Biochemist: Our target is a DUF6968 domain-containing protein from Polyangium: MKRVVAERILEFRQSQESKPKNVRVRIGAPQKEGNDWSVEYEIRGPGRRREKRKVWGIDSVQALHMAMGSVPVDVRGIEMLTGGKVTFLGGEDLMFPSFK

The starting minibinder is: MRLFRRFRERFDLEEVKDELERAESFEELYELLSEYTYERALRRLRSYDARKAILIFKEGIYNSYVGENDLEALKKAIFDLAKFIDELYRAERR

How does it sit?

Structural biologist: The structures and binding effects here are all computed, not measured. The binder's second helix lies against the target's strands, with binder Tyr30 and Tyr38 reaching across to a target helix. Its third helix follows that helix, from target Gln62 to Met80, and touches the target's tail at Phe99 and Lys100.

Biochemist: Binder Glu31 and Arg46 form salt bridges with target Arg53 and Asp36, and binder Tyr62 covers the target helix. What does Glu31Gln + Arg46Asp + Tyr62Leu do to binding?

Structural biologist: It weakens predicted binding. Leucine keeps tyrosine's partners, but both bridges go, and the new aspartate probably repels target Asp36.

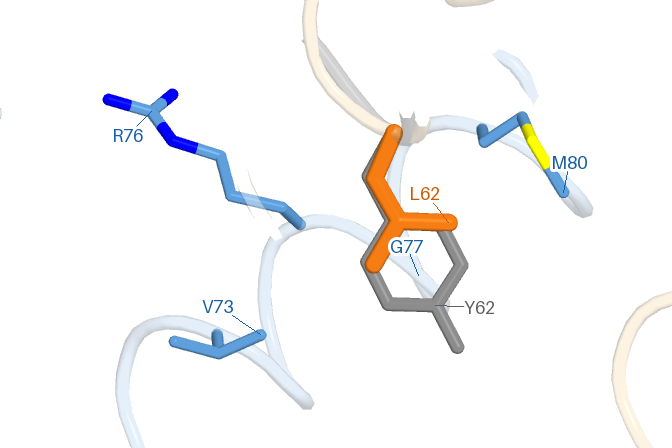
Tyr62Leu, old side chain gray and new orange, with target Val73, Arg76, Gly77 and Met80 in blue. Dashes in these pictures mark polar contacts in a single prediction; the text follows the consensus of the predictions, so the two can differ.

Biochemist: Does Tyr30Gly + Arg43Asp + Tyr48Leu cost us anything? Binder Tyr30 hydrogen-bonds to target Glu51 and covers Gly77 and Leu81; the arginine meets target Trp56, the other tyrosine Gln62 and Met66.

Structural biologist: Yes, modelled binding falls. Leucine retains both partners, but glycine and aspartate hardly reach the target, and binder Arg51 loses its salt bridge. Removing the Tyr30 ring plausibly contributes.

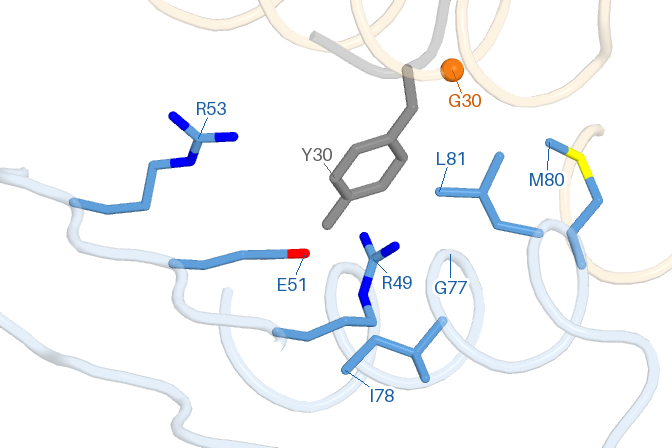
Tyr30Gly beside target Glu51, Gly77 and Leu81.

Biochemist: I only have budget for improvements. Does Tyr30Lys + Arg46Thr + Tyr62Trp qualify? The originals contact target Glu51, Asp36 and the helix around Gly77, respectively.

Structural biologist: It doesn't; predicted binding drops sharply. Lysine pairs with target Glu51 and tryptophan covers the helix, but threonine abandons Asp36, and binder Arg51 loses its backbone hydrogen bond. The new pairing apparently cannot compensate.

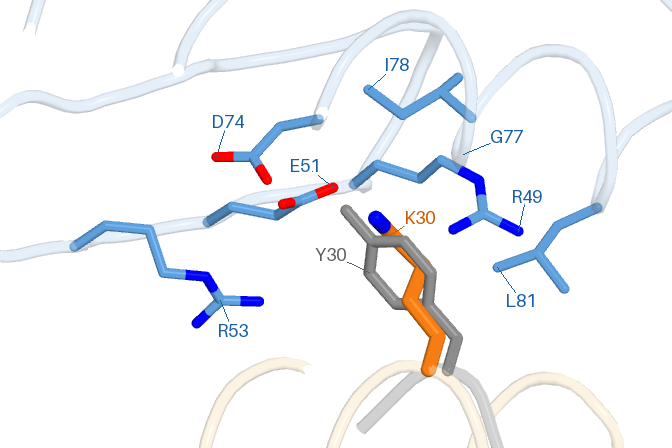
Tyr30Lys among target Glu51, Gly77 and Leu81.

Biochemist: Binder Tyr38 hydrogen-bonds to target Tyr41 and Asp74, while binder Arg46 and Lys58 pair with target Asp36 and Asp74. What does Tyr38Gln + Arg46His + Lys58Phe do?

Structural biologist: It greatly weakens expected binding. No reliable bound arrangement emerges, so the new contacts are unknown. Removing both partners of target Asp74 may be responsible.

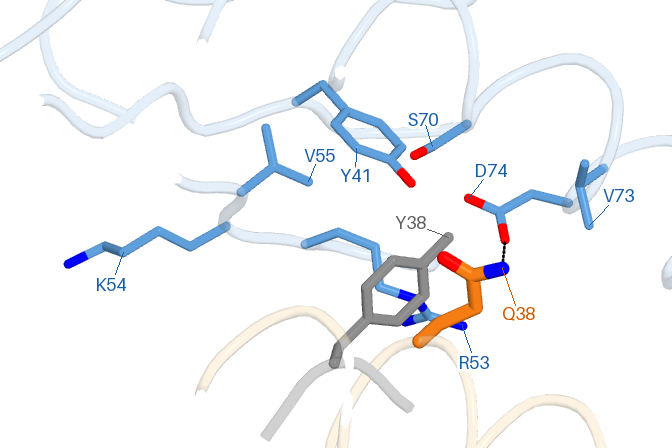
Tyr38Gln near target Tyr41, Arg53, Val55 and Asp74.

Biochemist: Is there a cost to Glu27Gln + Lys52Arg + Tyr62Val? The glutamate pairs with target Arg49, the lysine touches Phe99, and the tyrosine spans Val73, Arg76, Gly77 and Met80.

Structural biologist: Yes, computed binding declines. Arginine adds a hydrogen bond to target Lys100's backbone, but glutamine only hydrogen-bonds to Arg49, and valine keeps just Arg76. Valine looks too short for this surface.

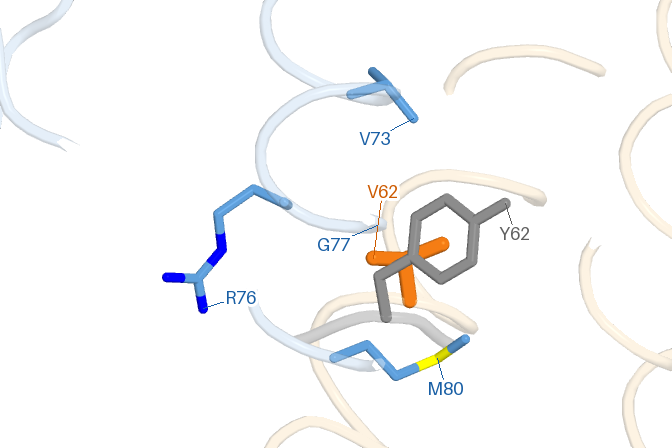
Tyr62Val facing target Val73, Arg76, Gly77 and Met80.

Biochemist: Does Glu27Lys + Arg46Lys + Leu74Ile earn a place in my budget? Those residues currently meet target Arg49, Asp36 and Met80, respectively.

Structural biologist: No, predicted binding falls steeply. Binder Lys46 and Ile74 make no lasting contact, and binder Tyr65 leaves target Met80. Binder Lys27 sits near target Arg49, probably turning attraction into repulsion.

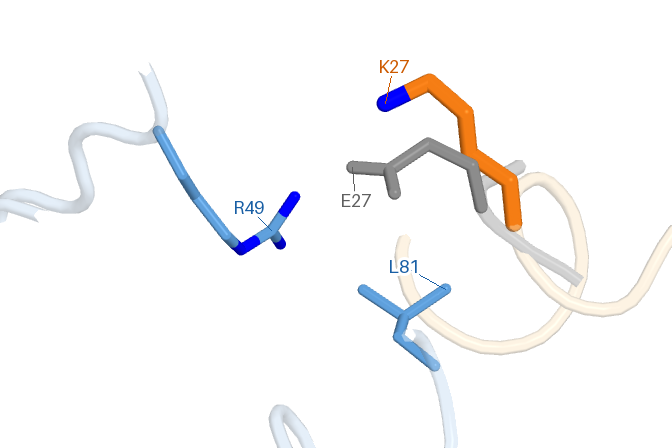
Glu27Lys beside target Arg49 and Leu81.

Biochemist: Binder Leu55 and Ile56 rest on target Phe99, the isoleucine also on Lys100, while binder Gly60 has no steady partner. What does Leu55Met + Ile56Arg + Gly60Ala do?

Structural biologist: It strengthens predicted binding, so this becomes the incumbent, the design we build on. Flexible methionine reaches target Ser70 and Val73 as well as Phe99, and arginine stays on Phe99. Binder Leu42 also gains target Trp56 and Met66. Fuller packing may help, as may alanine's preference for helices, but their shares can't be separated.

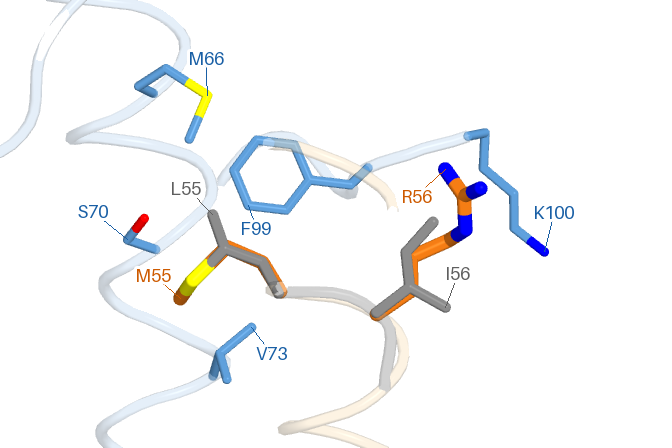
Leu55Met + Ile56Arg with target Ser70, Val73, Phe99 and Lys100.

Biochemist: Does Arg46Lys + Arg56Lys + Glu59Gly cost the new incumbent anything? The outgoing residues contact target Asp36, Phe99 and Val73, respectively.

Structural biologist: Yes, modelled binding weakens. The lysines keep those partners, and binder Lys56 adds target Lys100, but glycine scarcely reaches Val73. I suspect the glycine, which removes packing and can loosen a helix.

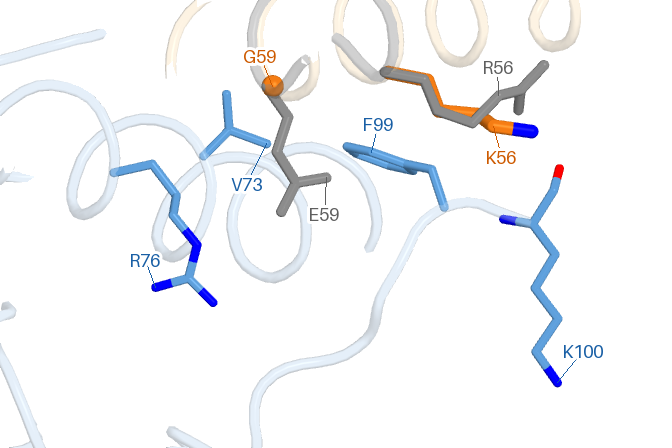
Arg56Lys + Glu59Gly near target Val73, Arg76, Phe99 and Lys100.

Biochemist: Binder Tyr38 links target Tyr41 and Asp74, binder Glu39 grazes target Trp56, and binder Arg46 pairs with target Asp36. Does Tyr38Ile + Glu39Leu + Arg46Gln qualify as an improvement?

Structural biologist: It doesn't; expected binding is far weaker, and the binder can't be placed with confidence. Isoleucine lacks tyrosine's reach and hydroxyl, a plausible cause, though there are no contacts to check.

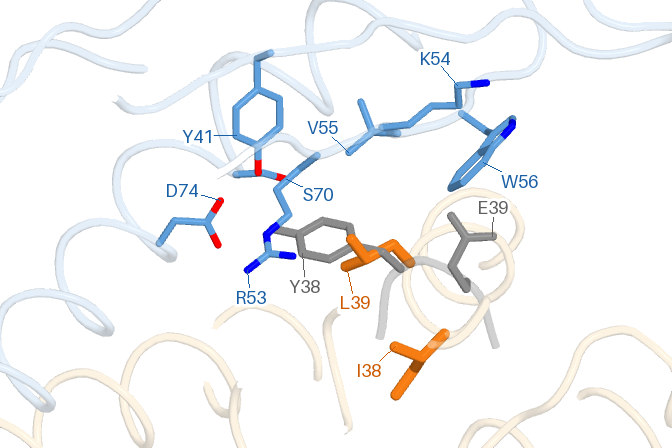
Tyr38Ile + Glu39Leu, overlaid on the earlier design's pose, near target Tyr41, Trp56 and Asp74.

Biochemist: What happens with Glu31Ala + Arg51Thr + Tyr62Ile? The glutamate pairs with target Arg53; the arginine engages Asp36, Trp56 and Met66; the tyrosine covers the target helix.

Structural biologist: Predicted binding weakens greatly. Alanine loses its partner, threonine keeps only target Met66, and isoleucine misses Val73. Binder Tyr30 also releases target Glu51. These scattered losses probably add up.

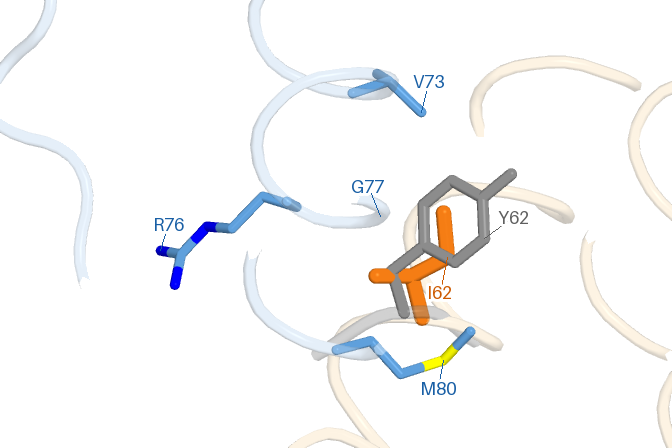
Tyr62Ile facing target Val73, Arg76, Gly77 and Met80.

Biochemist: Do we lose anything with Lys52Met + Tyr62His + Asn63Asp? The lysine touches target Phe99, the tyrosine spans Val73 to Met80, and the asparagine brushes Arg76.

Structural biologist: Yes, computed binding goes down. All those contacts persist, and histidine adds hydrogen bonds to the backbone of target Val73 and Gly77, so the contacts don't explain this result.

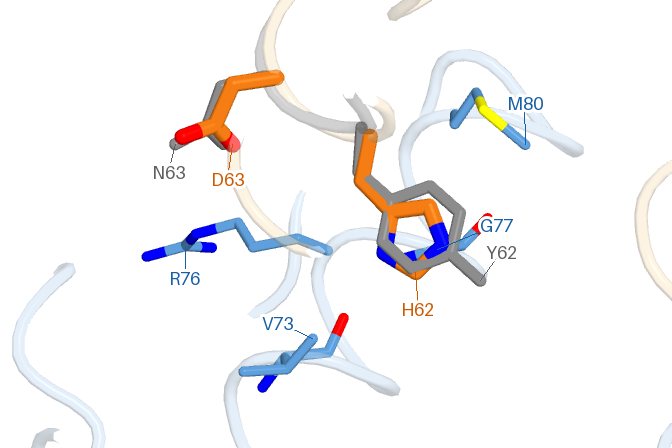
Tyr62His + Asn63Asp with target Val73, Arg76, Gly77 and Met80.

Biochemist: Is Ser34Asn + Leu42Gln + Val66Gln worth my budget? The serine hydrogen-bonds to target Arg53, the leucine lies against Trp56 and Met66, and the valine skims Glu79 and Met80.

Structural biologist: It is; predicted binding rises, and all three changes join the incumbent. Binder Asn34 rests against target Arg53, binder Gln42 keeps target Trp56, and binder Gln66 hydrogen-bonds from its loop to target Glu79. That bond may help, but binder Arg51 and Lys58 lose their salt bridges, so the explanation is incomplete.

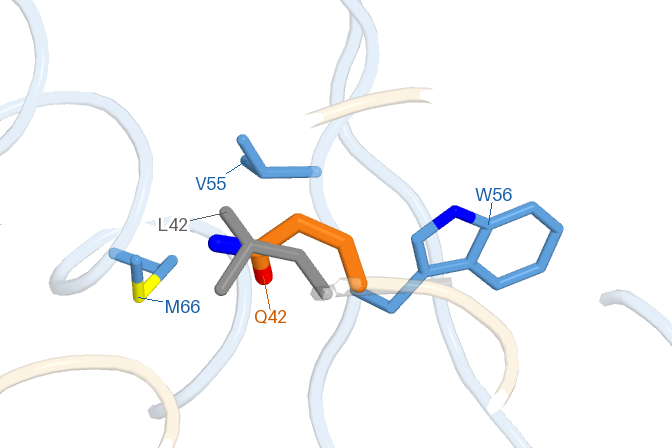
Leu42Gln beside target Val55, Trp56 and Met66.

Biochemist: What does Arg46Lys + Asn63Glu + Gln66Ile do to that incumbent? The arginine pairs with target Asp36, the asparagine grazes Arg76, and the glutamine bonds to Glu79.

Structural biologist: Nothing notable; modelled binding holds steady, and the incumbent stays. Lysine preserves the bridge, glutamate adds one to target Arg76, and isoleucine leans on Glu79 and Met80. These gains may simply offset the lost hydrogen bond.

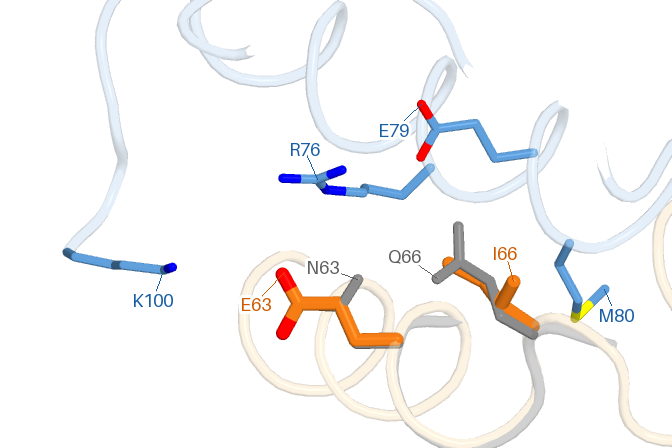
Gln66Ile + Asn63Glu near target Arg76, Glu79 and Met80.

Biochemist: Does Tyr38Ser + Arg51Tyr + Arg56Asp carry a cost? Binder Tyr38 joins the target's strands and helix, binder Arg51 bonds to target Gln62 and Trp56's backbone, and binder Arg56 holds the target's tail.

Structural biologist: Yes, a large one in predicted binding. Serine and aspartate lose steady contact. The new tyrosine meets target Met66 and Phe99 and hydrogen-bonds to Ser70, apparently too little to replace what goes.

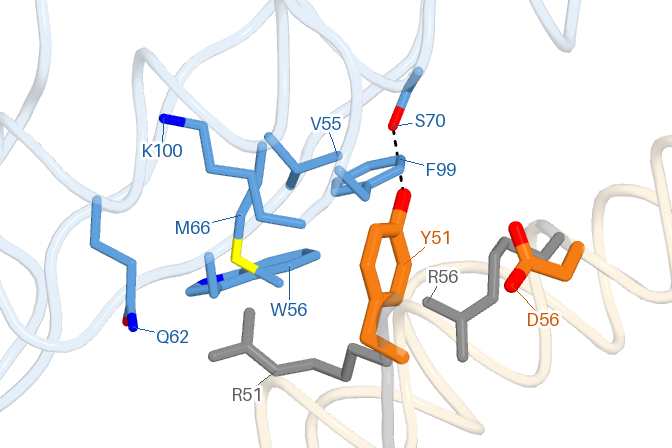
Arg51Tyr + Arg56Asp among target Trp56, Met66, Ser70 and Phe99.

Biochemist: Should I fund Phe26Tyr + Arg51Glu + Lys58Glu? The phenylalanine skims target Met80 and Leu81, the arginine engages Trp56, Gln62 and Met66, and the lysine touches Val73.

Structural biologist: No, expected binding plunges. Binder Tyr26 remains peripheral, and binder Glu51 keeps target Met66 but neither hydrogen bond. Binder Glu58 still touches target Val73 but brings negative charge near Asp74. Lost bonds and repulsion probably combine.

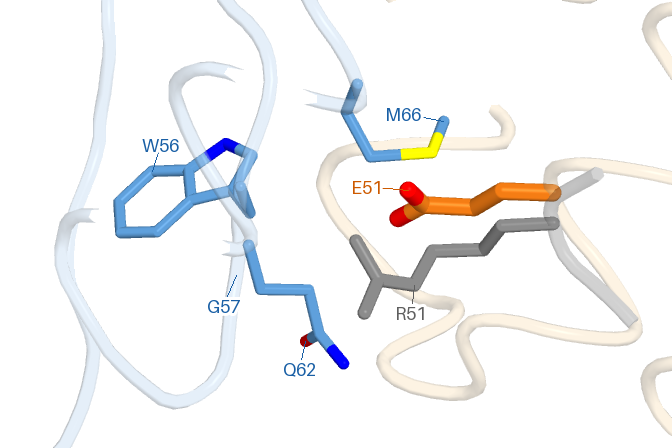
Arg51Glu beside target Trp56, Gly57, Gln62 and Met66.

Biochemist: How does Tyr30Arg + Lys52Leu + Glu59Trp affect binding? The tyrosine bonds to target Glu51, while the others rest on Phe99 and Val73.

Structural biologist: It weakens computed binding. Leucine keeps target Phe99, and tryptophan spreads over Pro72, Val73 and Arg76. Arginine pairs with target Glu51 but approaches positive Arg53, which may cancel the benefit. Binder Gln66 also loses its hydrogen bond.

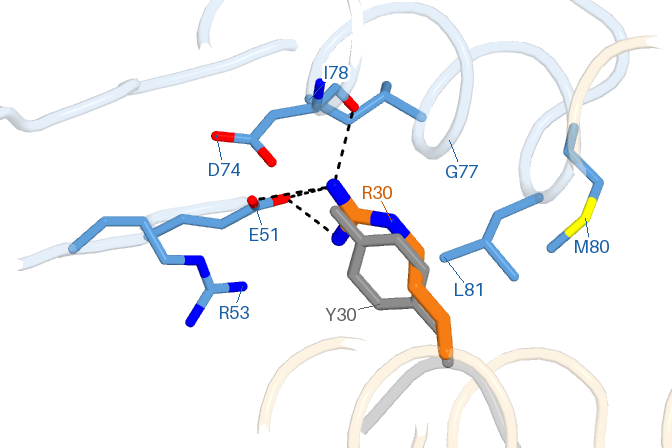
Tyr30Arg among target Glu51, Arg53, Asp74 and Leu81.

Biochemist: Does Glu27Trp + Lys52Trp + Met55Trp cost us? The glutamate pairs with target Arg49, the lysine touches Phe99, and the methionine spans Ser70, Val73 and Phe99.

Structural biologist: Yes, predicted binding drops. The rings add contacts, including target Leu81, Met66 and Gly69, but the salt bridge disappears, and binder positions 55 and 56 both lose target Phe99. Bulk seems a poor substitute for fit here.

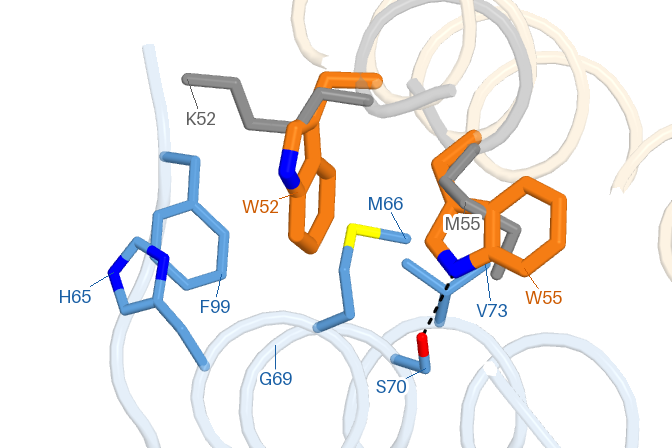
Met55Trp + Lys52Trp with target Met66, Gly69, Ser70, Val73 and Phe99.

Biochemist: Does Tyr30Phe + Arg51Lys + Glu59Ser make my budget? The tyrosine hydrogen-bonds to target Glu51, the arginine to Trp56 and Gln62, and the glutamate touches Val73.

Structural biologist: It doesn't; modelled binding decreases. Packing survives, as does the bond to target Trp56's backbone, but hydrogen bonds to target Glu51, Gln62 and Glu79 vanish. That suggests the polar tips of these side chains matter too.

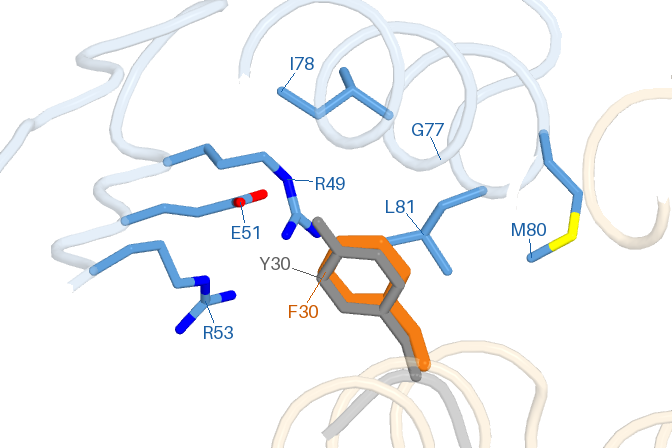
Tyr30Phe near target Glu51, Gly77 and Leu81.

Biochemist: What does Tyr38His + Lys58Pro + Glu59Lys do? The tyrosine contacts target Tyr41, Arg53, Val55 and Asp74, and the other two lie against Val73.

Structural biologist: It sharply weakens predicted binding. Histidine keeps target Tyr41 and Arg53 but misses Val55 and Asp74. Lysine retains target Val73, whereas proline hardly reaches it and probably distorts the binder's third helix.

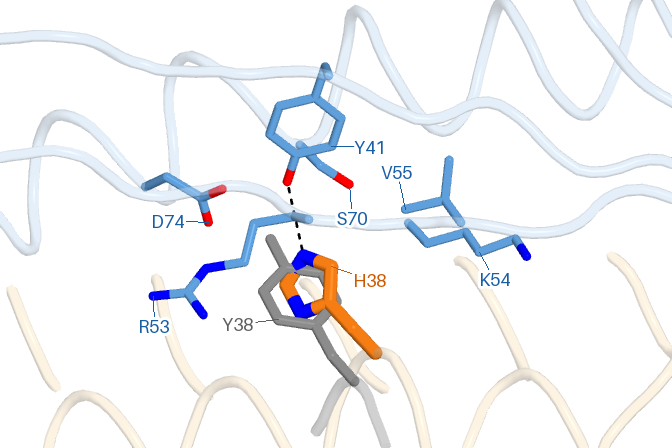
Tyr38His beside target Tyr41, Arg53, Val55 and Asp74.

Biochemist: Which design comes out best overall?

Structural biologist: The incumbent from the twelfth trial, carrying Leu55Met + Ile56Arg + Gly60Ala and Ser34Asn + Leu42Gln + Val66Gln. Its predicted binding is far better than the starting design's, and its interface is confidently modelled.

Its sequence is: MRLFRRFRERFDLEEVKDELERAESFEELYELLNEYTYERAQRRLRSYDARKAIMRFKEAIYNSYQGENDLEALKKAIFDLAKFIDELYRAERR

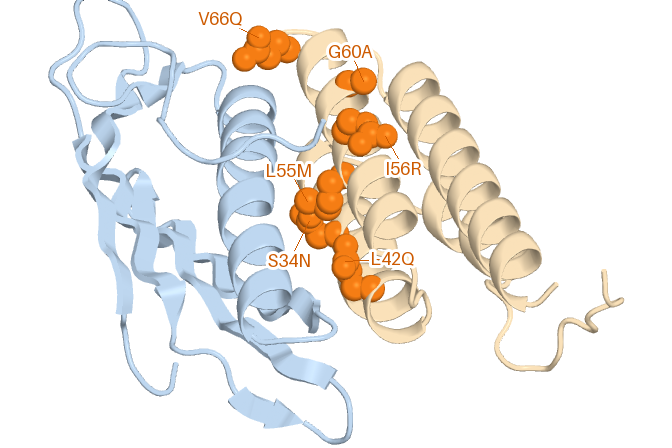
The final complex, target pale blue and binder pale orange, with side chains that differ from the start as orange spheres.

Biochemist: So what does this target want from a binder?

Structural biologist: Every trial bundles changes, so individual preferences are inferences. The predictions favor tyrosines at binder positions 30 and 38, combining ring packing with hydrogen bonds to target Glu51, Tyr41 and Asp74, and at 62, covering the target helix. Every variant lacking binder Tyr38 fares far worse.

They also favor binder Glu27 opposite target Arg49, a positive residue at binder 46 opposite target Asp36, and binder Arg51 reaching target Trp56 and Gln62. The gains come with sets that include a flexible methionine at binder 55, between the target's helix and tail, and a glutamine at binder 66 bonding to target Glu79.

They disfavor like charges beside target Asp36, Arg49 or Asp74, glycine or proline at the helical contact positions tried, and trading well-fitted side chains for sheer bulk.